The target was a serine protease inhibitor from Agaricales.

Target sequence: MSLESGPYTIRNGGRAIGRAQREDRSLRPKGVFVLPPDVEPPVFDIEKLDSGNYTIKAKGAPTTQINNLVFALLIEEERAEKWQIVHIPQHGRHKYIIQANDQVNGWVAPEDPEQQILSRPLIIFPSEPPQYPPNEIFEIIPVYN

Starting minibinder sequence: SFRYLKIIKELSRSNLKKVVKYLDIYLNSDGDGDIEEFVKDFVDIIKEMGAEVDESEFTNDEDLKEFKDEIIEKLQ

In silico complex, binder last:
């Protein structure tokens, strides 16, 4: 089943994903990071587009890839990526990969905490169904208000 | 009295709403940073929107708050 539009938390390996707790006050793009342990998982607004792709907003700013990193755009929002969010039930109920529209790059969580989410070509292990490394698998959970 | 009336008159209603959004990003931020970096980017954006403006118009947070308040009043 495809993801519905709404608020979600995003995790990798139990680690919360989101914009940094402290950011500079400029209008420049803001990184999306693996957050420190014990941080309350921030809420992303995910909107399904007519194309079946998605916008993913962090604190109201739509996300994109710039130089193989995931950023939230505070200005020039038309440059936002239209992500493909692919359910991978072979890895669990709420498990997904997040790919750029080109289907080459996707979200990759770095090993170290407080490091920025990468957007790079995904590793896919050839099998039926395909398997993905843990650092490419995101748990996307609806937030109920 | 509107301090920033000349700038406000040169901006469309749509652009004034964007400017309020950008001002809110700065004014509601708890982060570290010098106002000068924000103002540099902010002024460039307003110029691209077609208004004449100089960085000296905005030297502290109170200038930015005043500008926001005047825009909000214009939009009402």
């Amino acid at each position: 089943m495809s993801l519905e539009s709404g608020p979600y938390t995003i995790r990798n390996g139990g680690r919360a994903i989101g914009r940094a707790q402290r950011e500079d006050r400029s209008l420049r793009p803001k990184g999306v990071f693996v957050l420190p342990p014990d941080v309350e998982p921030p809420v992303f607004d995910i909107e399904k587009l007519d194309s079946g792709n998605y916008t993913i907003k962090a604190k109201g700013a739509p996300t994109t890839q710039i130089n193989n990193l995931v950023f939230a755009l505070l200005i020039e929002e038309e440059r936002a990526e239209k992500w493909q969010i692919v359910h991978i039930p072979q890895h669990g109920r709420h498990k997904y990969i997040i790919q750029a529209n080109d289907q080459v790059n996707g979200w990759v969580a770095p090993e170290d905490p407080e490091q920025q989410i990468l957007s790079r070509p995904l590793i896919i292990f050839p099998s039926e169904p395909p398997q993905y490394p843990p650092n490419e698998i995101f748990e996307i959970i609806p937030v109920y208000n | 009295s509107f301090r920033y009336l000349k700038i406000i008159k040169e901006l469309s209603r749509s652009n004034l709403k964007k400017v309020v959004k950008y001002l809110d990003i700065y004014l509601n931020s708890d982060g570290d940073g010098d106002i000068e970096e924000f103002v540099k980017d902010f002024v460039d954006i307003i110029k691209e929107m077609g208004a004449e403006v100089d960085e000296s118009e905005f030297t502290n947070d109170e200038d930015l708050k005043e500008f926001k308040d005047e825009i909000i009043e214009k939009l009402q």

All structures here were computed models of binder and target together, and all binding outcomes were predictions drawn from them, not measurements.

The first candidate changed the binder's Phe38, in helix 3, to Tyr. It tied with the starting design on predicted affinity. Phe38 had packed against the target's Leu27, and tyrosine kept that contact while also reaching Ser26. The added hydroxyl seemed to be tolerated here without offering anything, so Phe38 stayed.

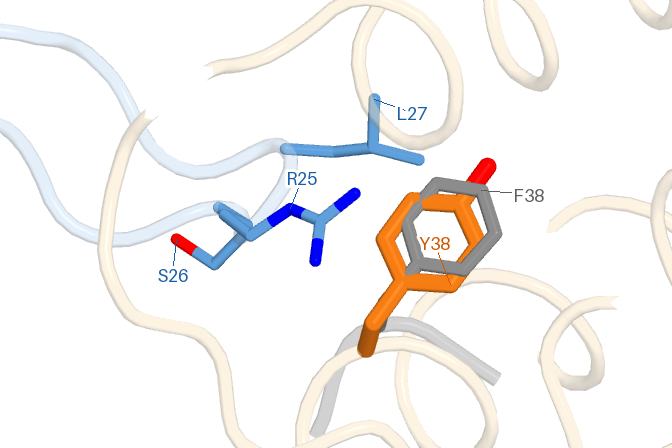
Phe38 to Tyr, with the old side chain in gray, the new one in orange and the target's Arg25, Ser26 and Leu27 in blue. Throughout, dashed lines are the polar contacts of just the one model drawn; a bond that most other predictions lack is treated as absent in the text.

Ile25 to Asp, in the binder's helix 2, was predicted to fall far below the starting design. Isoleucine had rested against the target's Leu27 and Leu74, whereas the mutant gave no reliable model of the complex. Burying a charge against two leucines was probably too costly, and the mutation was dropped.

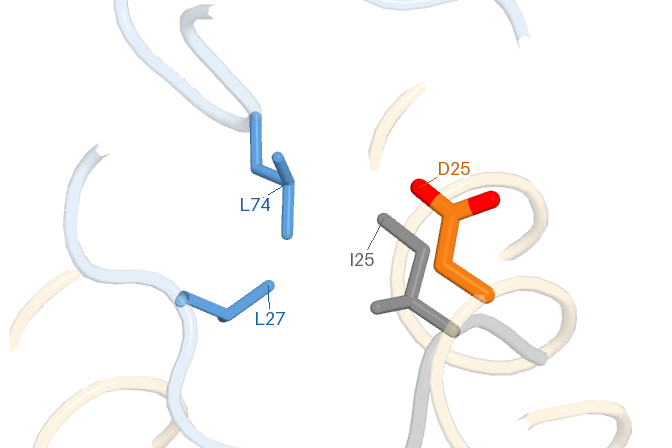
Ile25 to Asp, with the target's Leu27 and Leu74.

Ser29 to Glu, in the binder loop after helix 2, looked like a step backward in the predictions. Serine had packed against the target's Arg25, but glutamate only grazed it. Despite the opposite charges, no salt bridge formed, perhaps because the longer side chain fitted this spot poorly. Ser29 stayed.

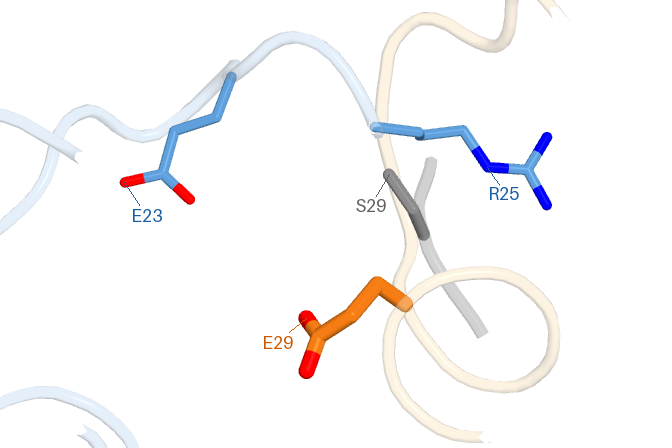
Ser29 to Glu, with the target's Glu23 and Arg25.

Glu37 to Asp, in the binder's helix 3, beat the starting design on predicted affinity. Glutamate had formed a salt bridge with the target's Arg28, while the shorter aspartate merely brushed Ser26 in this model. The binder's Ile25 also lost its packing on the target's Leu27. These contacts did not explain the gain, but the candidate became the best design so far.

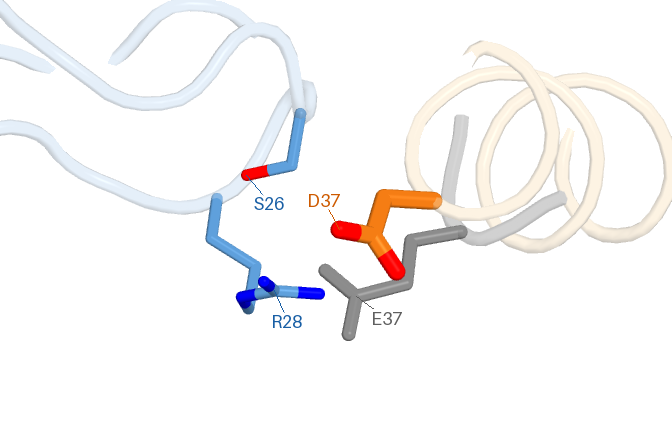
Glu37 to Asp, with the target's Ser26 and Arg28.

The computed comparison placed Ile46 to Leu, in the binder's helix 3, level with the best design so far. Neither side chain held a steady contact with the target. The binder's Ile25 regained its packing on the target's Leu27, with no evident benefit. This conservative swap was not kept.

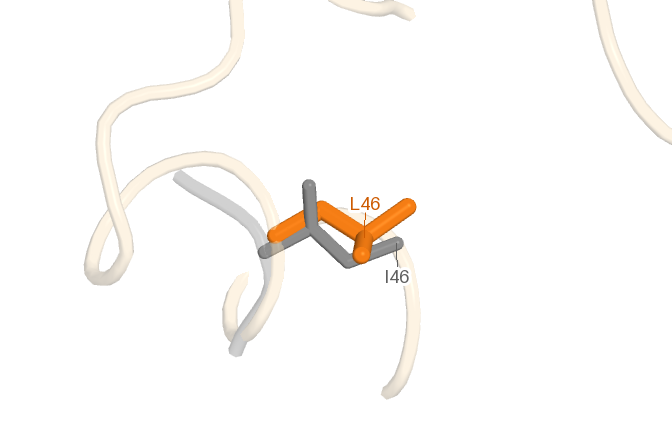
Ile46 to Leu, with no target residue near enough to be drawn.

The next candidate combined Leu27 to Phe in the binder's helix 2 with Ser29 to Thr and Asp34 to Gly in the following loop. It was predicted to be an improvement. The binder's Leu27 had grazed the target's Arg25, and phenylalanine made no steady contact. Ser29 had hydrogen-bonded to and packed against Arg25; threonine gave up the bond but packed against both Glu23 and Arg25. Gly34 lightly touched the target's Arg25 and Ser26, where aspartate had made no lasting contact.

The binder's Asp30 also gained a salt bridge to the target's Arg22 and a backbone-to-backbone hydrogen bond with Glu23. The loop may have settled more closely onto the target, though no single mutation could be credited. All three were carried forward.

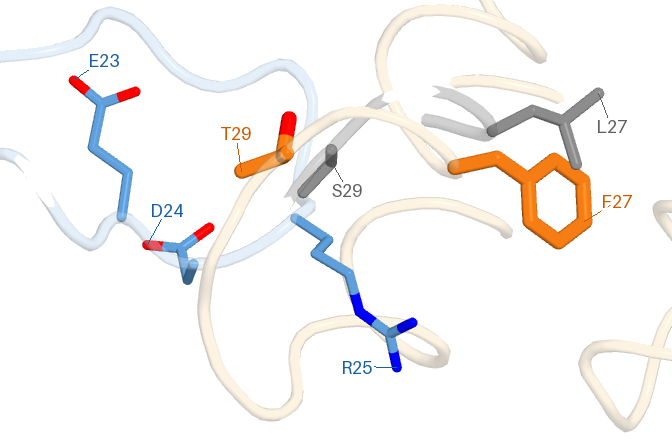
Ser29 to Thr and Leu27 to Phe, with the target's Glu23, Asp24 and Arg25.

Tyr22 to Met, in the binder's helix 2, matched the best design so far on predicted affinity. Tyrosine had covered the target's Leu27 and Ile75, and methionine reached only Leu27. The binder's Ile25 resumed packing on that leucine too, which may have compensated. A flexible nonpolar side chain seemed adequate, but Tyr22 stayed.

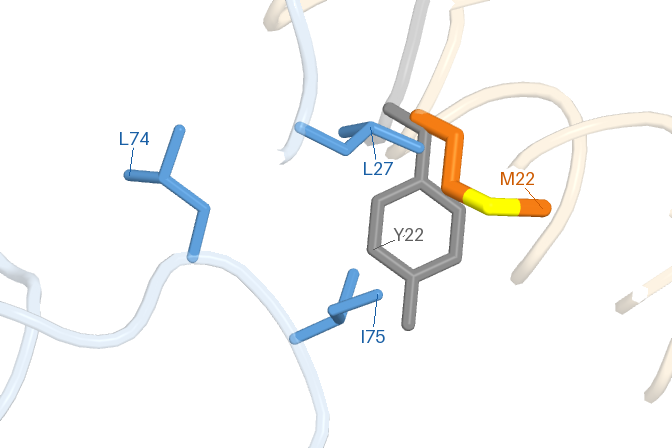
Tyr22 to Met, with the target's Leu27, Leu74 and Ile75.

Phe38 to Tyr was tried again on the updated binder, and the predictions put it far below the best design so far. Where phenylalanine had packed on the target's Leu27, tyrosine touched Arg25, Ser26 and Leu27. The binder's Ile25 regained contact with that leucine, but its Tyr26 lost a hydrogen bond to the target's Arg25. Since the same mutation had been neutral earlier, the intervening changes may have left less room for the hydroxyl. Phe38 stayed.

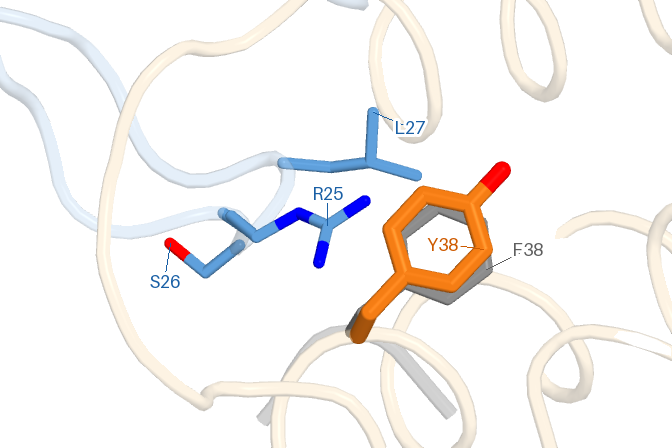
Phe38 to Tyr, with the target's Arg25, Ser26 and Leu27.

A candidate with Tyr22 to Met in the binder's helix 2, plus Phe38 to Tyr and Asp41 to Asn in helix 3, looked like a large step backward in the predictions. All three original residues had packed on the target's Leu27, and Tyr22 on Ile75 as well. The mutant could not be placed on the target with confidence. Tyr38 alone had been damaging in this background and may have accounted for much of the loss, while the effect of Asn41 was not isolated. None was kept.

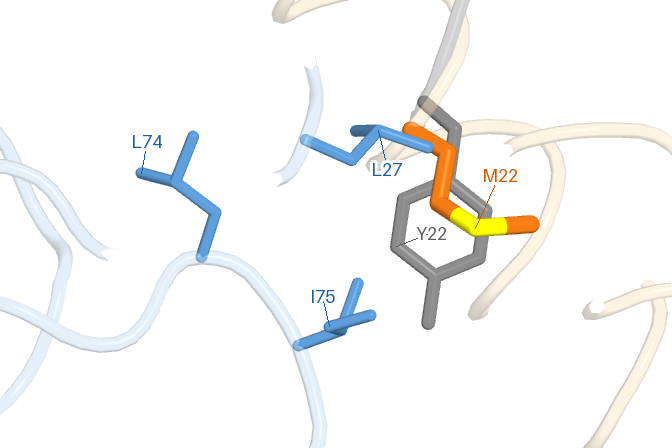
Tyr22 to Met, with the target's Leu27, Leu74 and Ile75.

Asp37 to Phe and Ile45 to Val in the binder's helix 3, with Glu66 to Asn in helix 4, lost heavily to the best design so far on predicted affinity. By this stage Asp37 packed on and formed a salt bridge with the target's Arg28, whereas phenylalanine only skimmed Ser26 and Arg28. Valine kept isoleucine's contact with the target's Ile75, and binder position 66 had no steady contact either way. The binder's Tyr26 also lost its hydrogen bond to the target's Arg25. The missing charge pair was a plausible cause, though not tested alone, and the set was discarded.

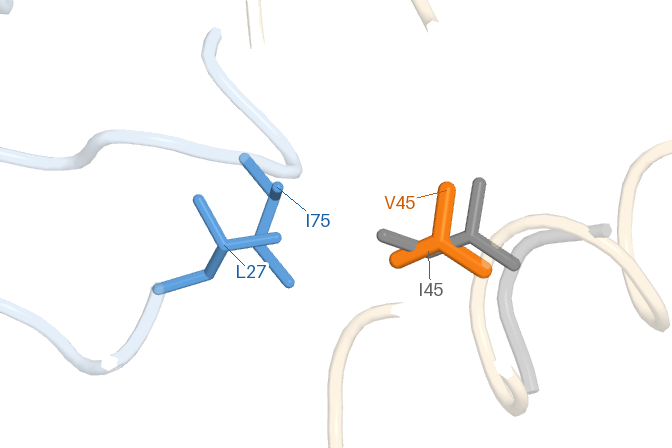
Ile45 to Val, with the target's Leu27 and Ile75.

The computed ranking put Gly31 to Ser, in the binder's loop, below the best design so far. Glycine had lain lightly against the target's Arg22, Glu23 and Arg25. Serine packed on Arg25, but its neighbors paid for it: Thr29 left the target's Glu23, and Asp30 lost both its salt bridge to Arg22 and its backbone bond to Glu23. Even a small side chain seemed to disturb the loop, so Gly31 stayed.

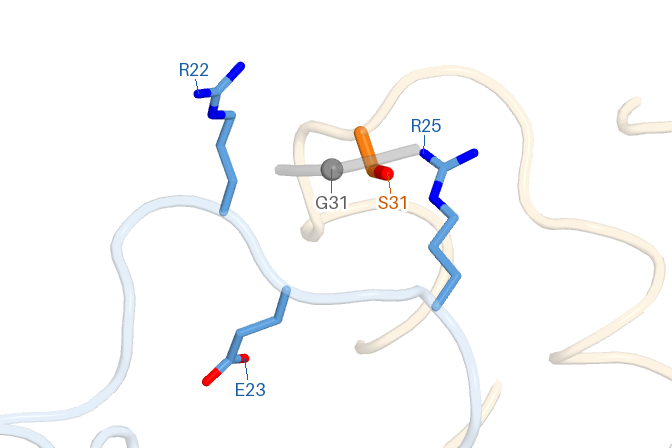
Gly31 to Ser, with the target's Arg22, Glu23 and Arg25.

Gly31 to Lys, at the same binder position, was predicted to be a major setback. In place of glycine's light contacts, lysine made a hydrogen bond from its backbone to the target's Arg25, and the same Thr29 and Asp30 contacts disappeared as with serine. Both results suggested that the loop needed glycine's small size or backbone freedom. A positive charge near the target's arginines may have deepened the loss, and lysine was rejected.

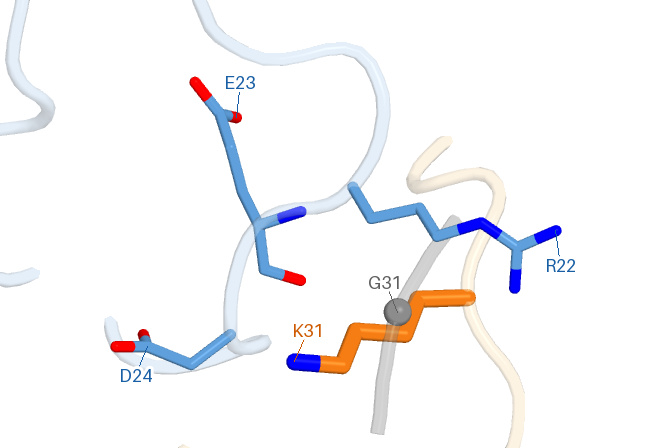
Gly31 to Lys, with the target's Arg22, Glu23 and Asp24.

Asp32 to Glu in the binder's loop, with Phe38 to Ala and Asp41 to Glu in helix 3, trailed the best design so far by a wide margin in predicted affinity. Asp32 had formed a salt bridge with the target's Arg22, and Phe38 and Asp41 had packed on Leu27. No dependable bound model emerged for the mutant. Removing the ring probably left a hydrophobic gap, but the two lengthened acids could also have contributed. All three were dropped.

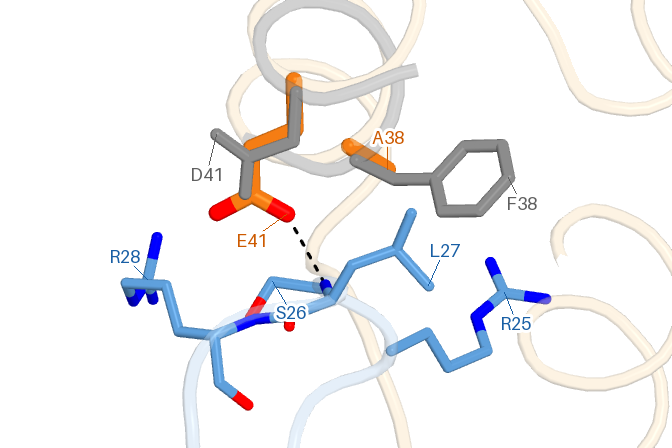
Asp41 to Glu and Phe38 to Ala, with the target's Arg25, Ser26, Leu27 and Arg28.

Thr29 to Ala, in the binder's loop, was predicted to fall below the best design so far. Threonine had packed against the target's Glu23 and Arg25, and alanine kept only Arg25. Together with the earlier glutamate result, this suggested a need for a compact side chain still large enough to span both residues. Thr29 stayed.

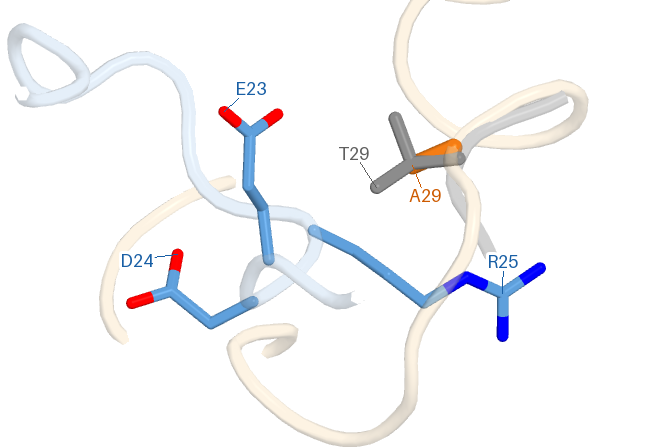
Thr29 to Ala, with the target's Glu23, Asp24 and Arg25.

Lys40 to Glu, in the binder's helix 3, came out as a predicted improvement. Lysine had made no steady target contact, while glutamate formed a salt bridge with the target's Arg28. Replacing a like charge with an opposite one apparently outweighed two losses elsewhere: the hydrogen bond from the binder's Tyr26 to the target's Arg25, and the packing of its Ile45 on the target's Ile75. This became the best design so far.

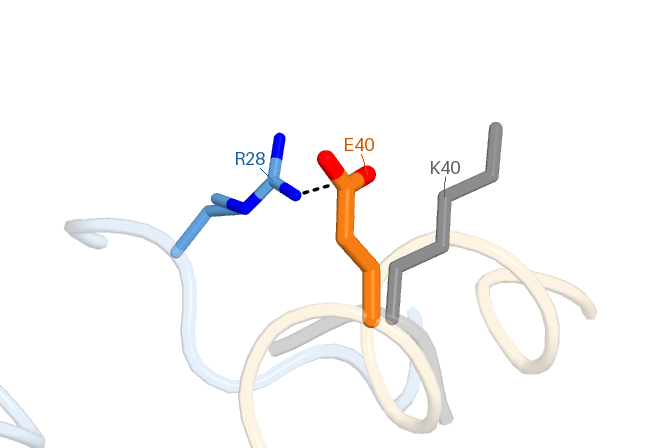
Lys40 to Glu, with the target's Arg28.

Asp30 to Pro, in the binder's loop, lost badly to the best design so far on predicted affinity. Aspartate had provided a salt bridge to the target's Arg22 and a backbone bond to Glu23. Proline, which has neither a charge nor a backbone NH, only brushed Gln21 and Glu23.

The binder's Thr29 also lost its packing on Glu23, Gly33 its backbone bond to Arg25, and Asp37 its packing on Arg28. Its Asp41 gained a hydrogen bond to the backbone of the target's Leu27, and Ile45 returned to Ile75, but these apparently could not offset the disturbed loop. Asp30 stayed.

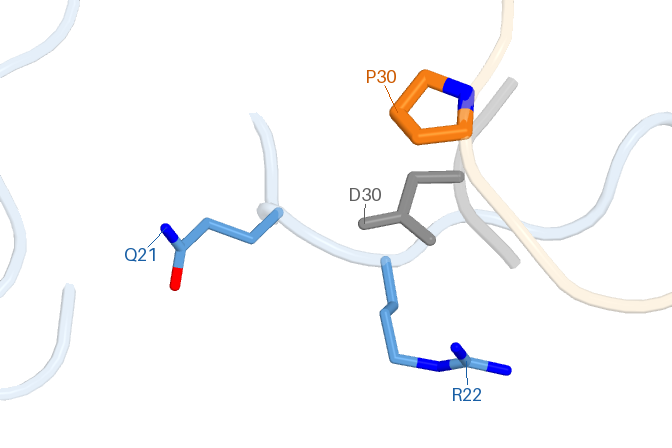
Asp30 to Pro, with the target's Gln21 and Arg22.

The predictions placed Asn60 to Ser, in the binder loop before helix 4, below the best design so far. Neither residue had steady contact with the target, so the contacts offered no explanation. Asn60 was retained.

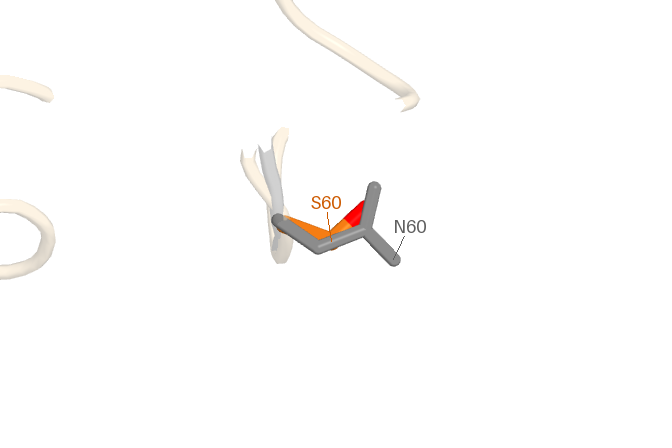
Asn60 to Ser, with no target residue within drawing range.

Tyr22 to Phe, in the binder's helix 2, looked like a wash in the predictions. Both rings packed on the target's Leu27 and Ile75. As with methionine earlier, nonpolar bulk appeared to matter more than the hydroxyl. Tyr22 stayed.

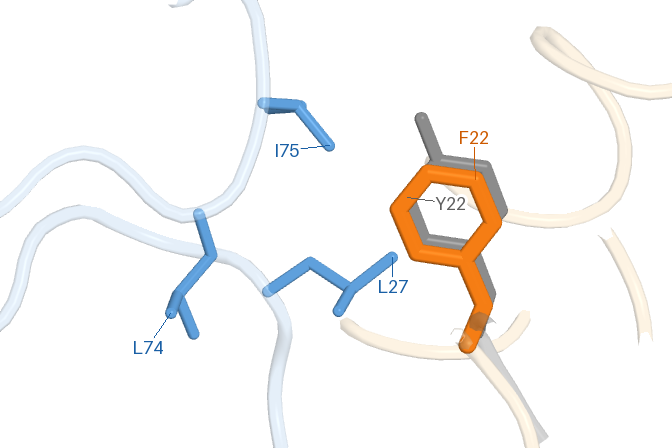
Tyr22 to Phe, with the target's Leu27, Leu74 and Ile75.

Asn28 to Glu in the binder's helix 2, Asp30 to Pro in the loop and Asp44 to Lys in helix 3 together fell far short of the best design so far in predicted affinity. Binder positions 28 and 44 had no steady target contact before or after. Proline again traded aspartate's bonds with the target's Arg22 and Glu23 for glancing contact with Gln21 and Glu23.

The binder's Thr29 left Glu23, Asp32 lost its salt bridge to Arg22, and Gly33 bonded to Arg25 without the former backbone-to-backbone pairing. Its Asp41 gained packing and a hydrogen bond with the target's Leu27. Proline alone had caused a large drop, so it was the likeliest cause here. None of the three was kept.

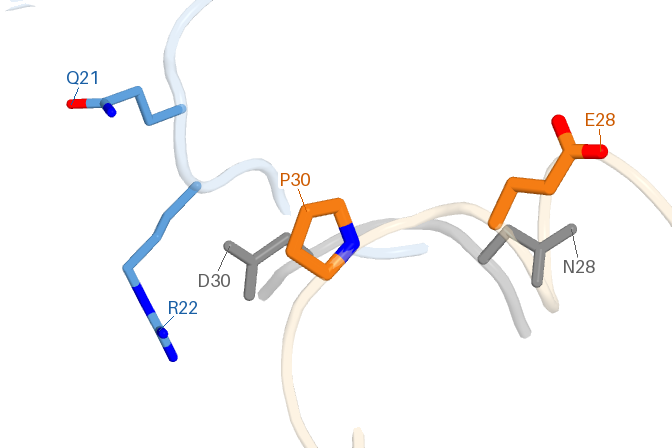
Asp30 to Pro and Asn28 to Glu, with the target's Gln21 and Arg22.

The best design overall carried Leu27 to Phe, Ser29 to Thr, Asp34 to Gly, Glu37 to Asp and Lys40 to Glu. It was predicted to bind far better than the starting design, and its interface was modeled with confidence.

Final sequence: SFRYLKIIKELSRSNLKKVVKYLDIYFNTDGDGGIEDFVEDFVDIIKEMGAEVDESEFTNDEDLKEFKDEIIEKLQ

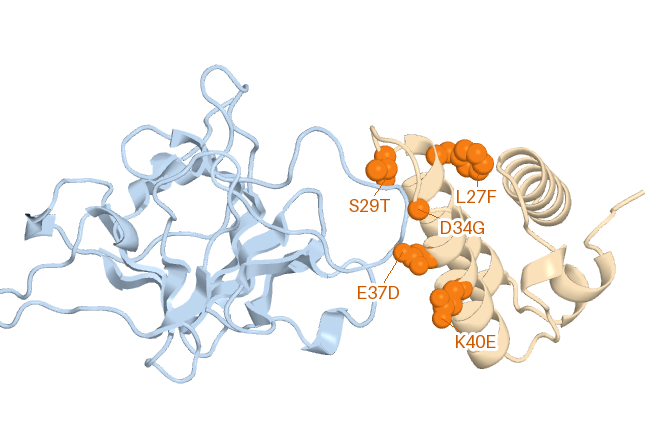
The whole final complex, with the target in pale blue, the binder in pale orange and the side chains that differ from the start as orange spheres.

For this target, the predictions favored acidic side chains facing three arginines. The binder's Asp30 and Asp32 paired with the target's Arg22, Asp61 with Arg25, and Asp37, Glu40 and Asp41 with Arg28. They also favored nonpolar cover for the target's Leu27 and Ile75, with the binder's Ile25 and Phe38 on the leucine and Tyr22 on both. Position 22 accepted Phe or Met as well.

The favored binder loop followed the target closely. Thr29 packed on the target's Glu23 and Arg25, with the nearby Tyr26 also on Arg25. Position 31 remained glycine, and the backbones of Asp30 and Gly33 paired with those of the target's Glu23 and Arg25. The predictions argued against Asp at binder position 25, Glu or Ala at 29, Pro at 30, Ser or Lys at 31, Ser at 60, and Tyr at 38 once the surrounding residues had changed.